The target is flavin reductase from Eubacteriales: MDLKRLGQISDSFNLQMPKGVFLSARDEDKDNVMTIGWGSIGVMWGKPVLTVVVRYSRYTAELLKNSDVFTVSVPKAGDMKEELRICGKVSGRDMDKFEKAGLTKAQGRTVNAPVILGCETQFECKILYRQSMEPNLLDGEIDKRHYTDHDYHVFYIGEIVDCY

The starting binder is a nanobody, numbered sequentially along its chain: QVQLVETGGGLVQPGGSLKLSCAASGSTISSFSLGWYRQAPGKQRELVATMQESGFADSEDSVKGRFTISRDNAKNTVYLQMNSLKPEDTAVYYCNAEREERDGLDYWGQGTQVTVSS

All structures and shifts in binding here are computed, not measured.

## Step 1: S54Y

Does the binder lose or gain affinity with S54Y, in CDR2?

Prediction: It gains affinity, and this variant replaces the start as the reference. Serine touches target G37 and forms a backbone hydrogen bond to W38. Tyrosine keeps both, packs against target K19, G20, T35, I36 and W38, and hydrogen-bonds to the K19 backbone. The ring probably fills space that serine leaves empty.

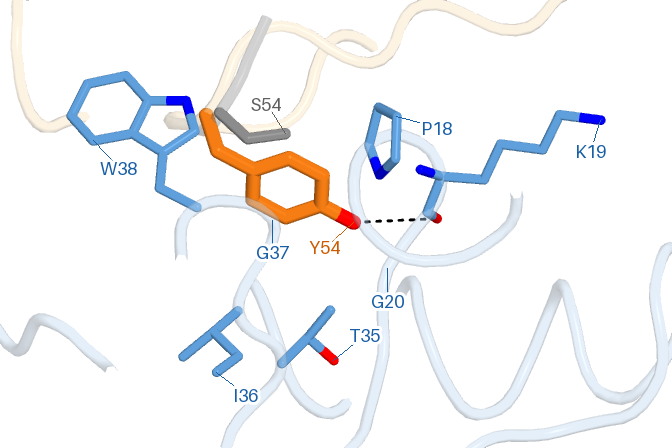
S54Y beside target K19, G20 and T35 to W38, with the old side chain gray, the new one orange and target residues blue. Here and below, any dashes link polar atoms that lie close in one sampled model; a bond that most other predictions lack is treated as absent in the text.

## Step 2: Q52V

Would Q52V, also in CDR2, loosen the binder's grip?

Prediction: Yes, greatly, so the reference stands. Glutamine only grazes target R85, G88 and K89. The valine variant cannot be placed reliably on the target, so its contacts offer no explanation.

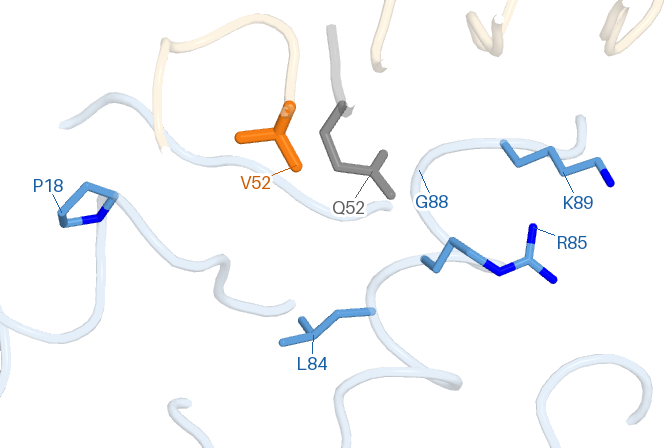
Q52V near target R85, G88 and K89.

## Step 3: D58E

Is D58E, in CDR2, an upgrade for binding?

Prediction: No, it's a sideways move, and D58 stays. Aspartate hardly reaches target K81, while the longer glutamate forms a salt bridge with it. Binder T50 loses contact with target R85, however, which may offset that gain.

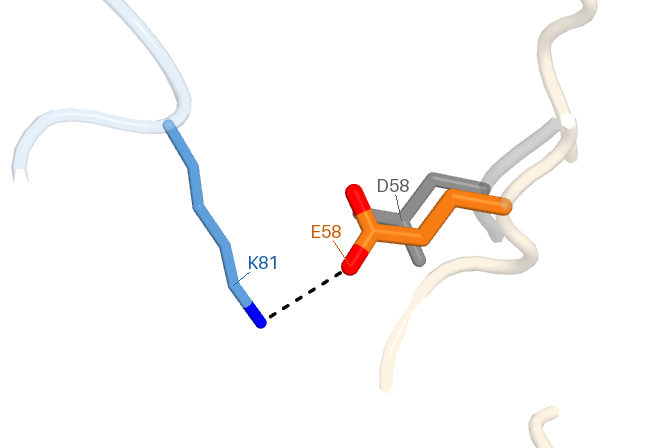
D58E beside target K81.

## Step 4: T50D and Q52M

T50D with Q52M, both in CDR2: good idea or bad idea for binding?

Prediction: Good idea. Affinity rises, and both changes enter the reference. Threonine rests against target R85, whereas aspartate forms salt bridges with R85 and K89. Methionine lies along target R85, G88 and K89, which glutamine only brushed. Charge pairing and closer packing could each help, but this step cannot separate them.

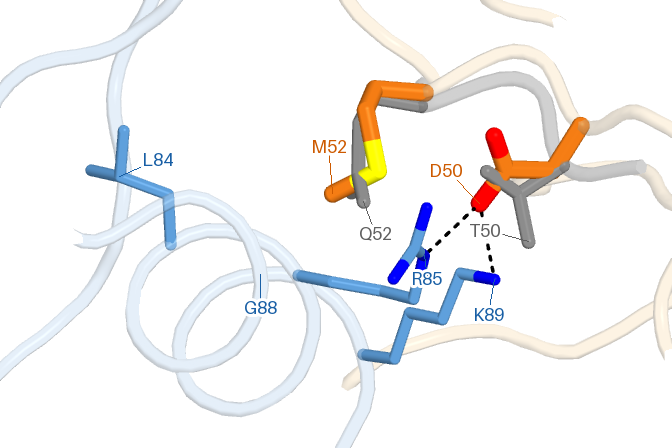
T50D and Q52M with target L84, R85, G88 and K89.

## Step 5: S33N and D50Q

Is affinity lost or gained with S33N in CDR1 and D50Q in CDR2?

Prediction: Affinity falls, and neither change is kept. Position 33 trades contact with target K89 for a hydrogen bond to the G88 backbone. Neutral glutamine still touches target R85 but lacks aspartate's salt bridges to R85 and K89. The missing charge is a plausible cause, though S33N may contribute.

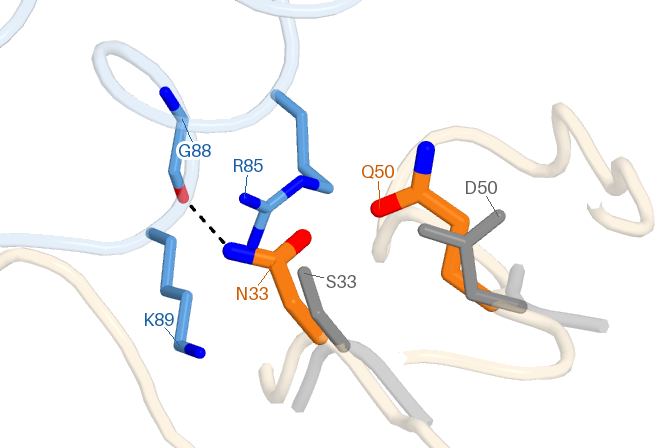
S33N and D50Q near target R85, G88 and K89.

## Step 6: D58W and E100D

With D58W in CDR2 and E100D in CDR3, would the binder lose grip?

Prediction: Yes, its grip would loosen, so both are dropped. Tryptophan touches target K81 but loses the salt bridge that D58 makes in this reference. At 100, the shorter aspartate keeps the bridge to target K97 but gives up the one to R58, along with packing against K89 and K97. Either change could be responsible.

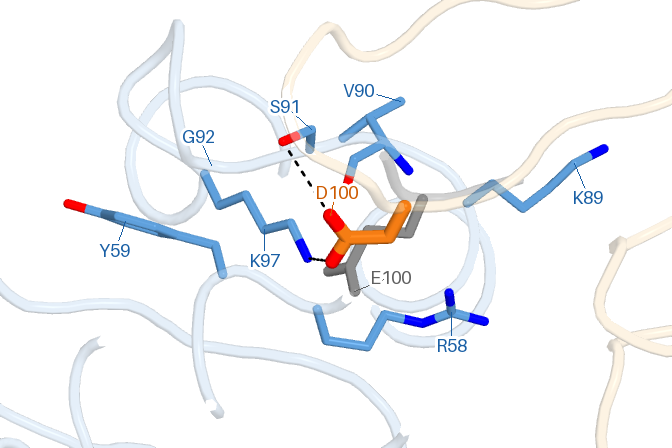
E100D among target R58, K89, V90, S91 and K97.

## Step 7: M52S and F56L

Is the CDR2 pair M52S and F56L an upgrade for binding?

Prediction: No, it's a large downgrade, and the reference holds. M52 covers target R85, G88 and K89, and F56 meets target P18 and K19. Smaller side chains may sacrifice that packing, but the variant's modelled placement is too uncertain to tell.

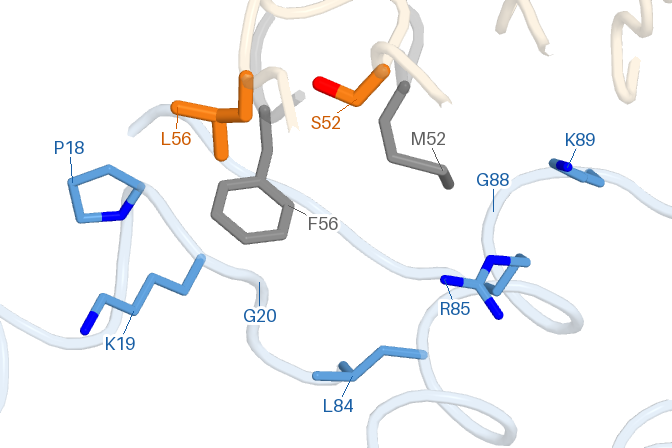
M52S and F56L with target P18, K19, R85, G88 and K89.

## Step 8: E101S

E101S in CDR3: good or bad for binding?

Prediction: Neither, really. Binding holds steady, and E101 stays. Serine removes a negative charge near target D151 and preserves the hydrogen bond to target S91. That bond uses the binder's backbone, which may be why the side chain matters little.

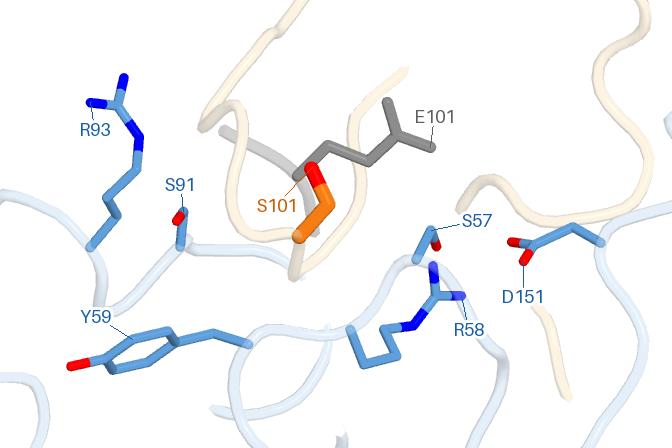
E101S near target S91, R93 and D151.

## Step 9: E98V

Does E98V, in CDR3, lose or gain affinity relative to the reference?

Prediction: It gains affinity and is carried forward. Both side chains sit against target K89, so contacts alone don't explain the gain. E98 lost its salt bridge to that lysine in step 4, and valine may suit the lysine's hydrocarbon stem better than an unpaired charge does.

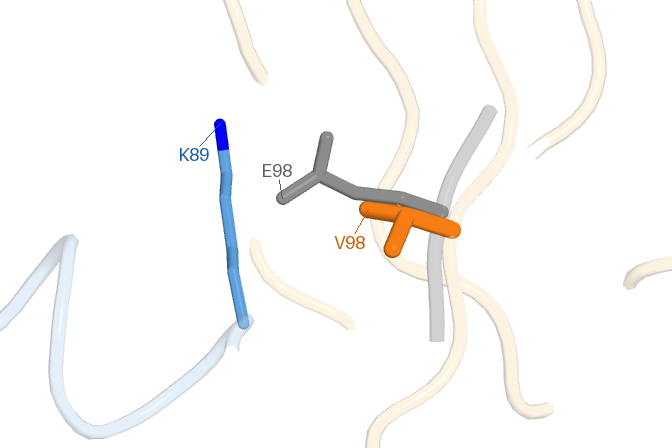
E98V beside target K89.

## Step 10: T28S and D103G

Would T28S in CDR1 with D103G in CDR3 weaken the grip?

Prediction: No, it stays about the same, and neither is adopted. Serine retains threonine's hydroxyl and its hydrogen bond to target T148, while a bond to the D149 backbone gives way to packing. Binder D103 has no lasting contact, and glycine only skims target D94.

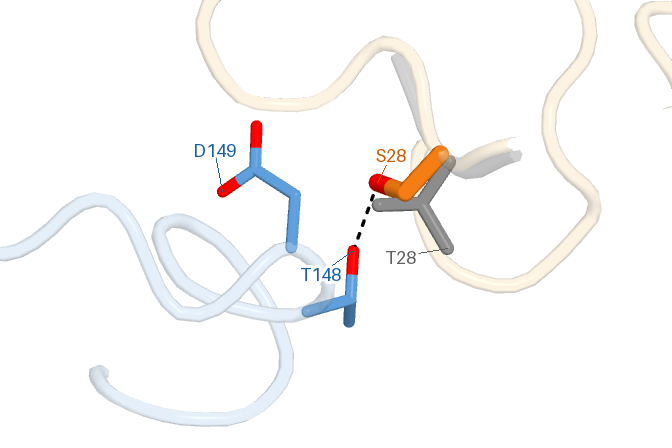
T28S beside target T148 and D149.

## Step 11: D103G

Is D103G alone an upgrade for binding?

Prediction: No, it's a sideways move, leaving the reference unchanged. Glycine just brushes target R93 and D94, where aspartate had no stable partner. This position appears peripheral.

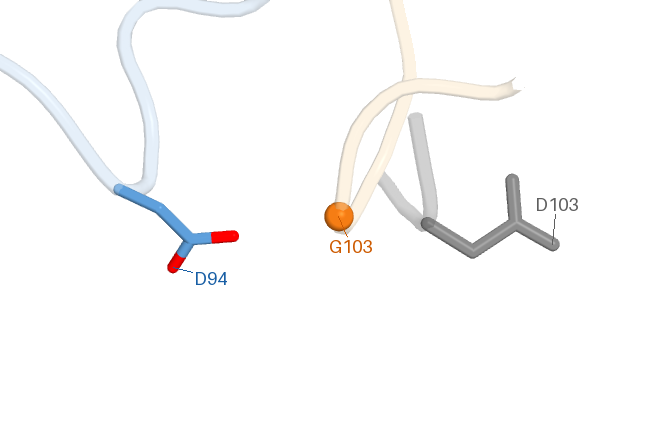
D103G near target D94.

## Step 12: M52I and E100D

M52I in CDR2 plus E100D in CDR3: good idea or bad?

Prediction: Bad idea. Binding drops sharply, and both are discarded. Isoleucine keeps methionine's contact with target G88 but misses R85 and K89. Aspartate loses glutamate's salt bridges to target R58 and K97, and binder Y54 loses its hold on target K19 and G20. Shorter reach at either changed position may be to blame.

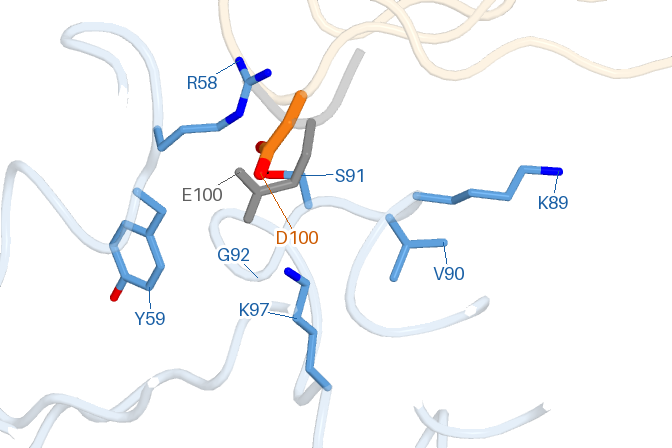
E100D with target R58, K89, V90, S91 and K97.

## Step 13: S30T and F56W

Do S30T in CDR1 and F56W in CDR2 bring a loss or a gain in affinity?

Prediction: Neither, so the reference remains. Threonine still touches target H146 and hydrogen-bonds to T148, but lacks serine's bonds to D149 and the target backbone. Tryptophan adds target P18 to phenylalanine's contact with K19.

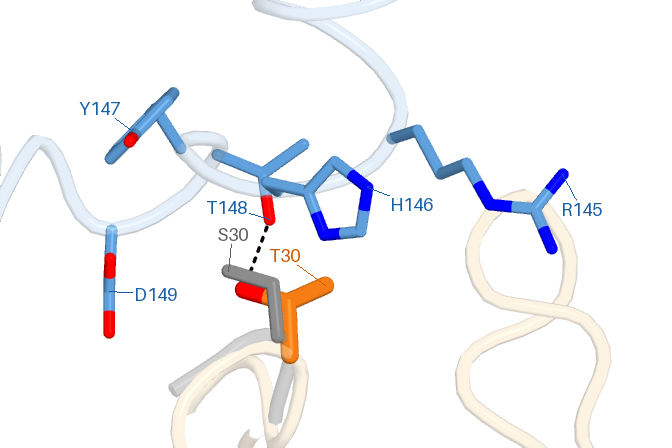
S30T beside target H146, T148 and D149.

## Step 14: F56Y

If F56Y were made in CDR2, would the binder lose grip?

Prediction: No, its grip is much the same, and F56 stays. Both rings lean on target K19, and the added hydroxyl finds no partner on the target.

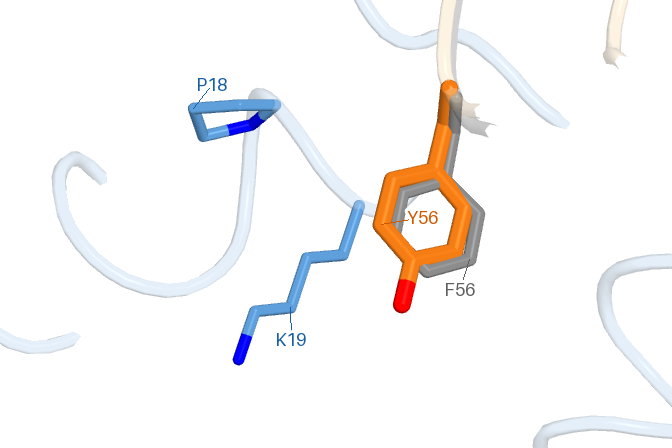
F56Y beside target P18 and K19.

## Step 15: S30T

Is S30T by itself an upgrade for binding?

Prediction: No, it's a sideways move and is not kept. Serine's hydrogen bonds to target D149 and the backbone of H146 and T148 disappear. New contacts elsewhere, including a salt bridge from binder R99 to target D151, may compensate.

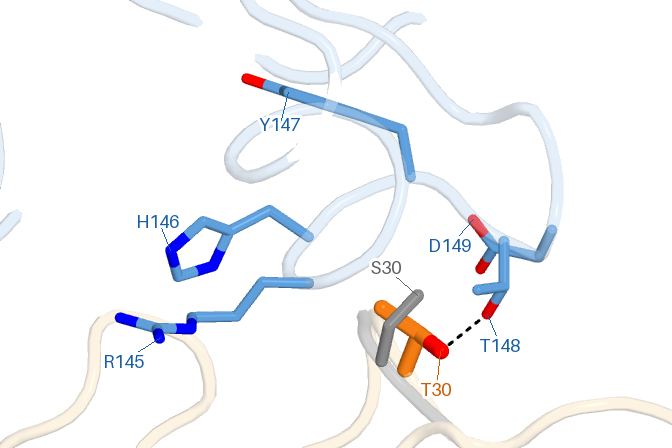
S30T with target R145 to D149.

## The final design

The best design carries T50D, Q52M, S54Y and E98V: QVQLVETGGGLVQPGGSLKLSCAASGSTISSFSLGWYRQAPGKQRELVADMMEYGFADSEDSVKGRFTISRDNAKNTVYLQMNSLKPEDTAVYYCNAVREERDGLDYWGQGTQVTVSS

It is predicted to bind far better than the start, with moderate confidence in the modelled interface.

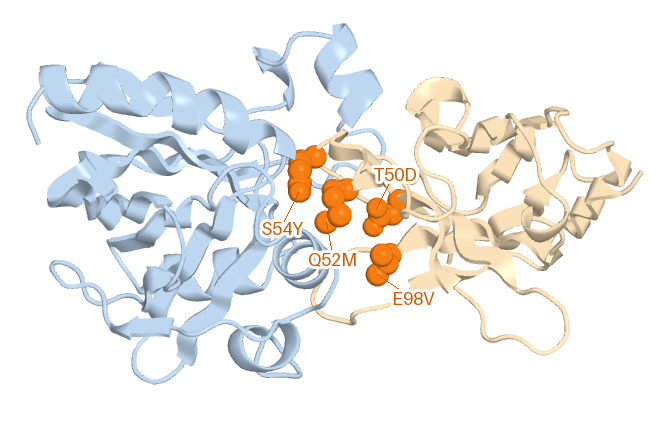
The final complex, with the target pale blue, the binder pale orange and the changed side chains as orange spheres.

The predictions favor a binder that combines close packing with acidic side chains facing the target's positive charges. For packing, they prefer tyrosine at binder position 54, against target K19, G20 and T35 to W38, and valine at 98, against target K89. They also favor aspartate at 50 with long, flexible methionine at 52 around target R85 and K89, although those gain only as a tested pair. Binder D58 and E100 appear worth keeping, the first for its salt bridge to target K81 and the second for its reach to target R58 and K97.

The changes tried at binder positions 28, 30, 101 and 103, and aromatic swaps at 56, leave predicted binding about level. The predictions argue against short or beta-branched side chains at 52, removing the charge at 50 or 58, and shortening E100, though among these only Q52V is tested alone.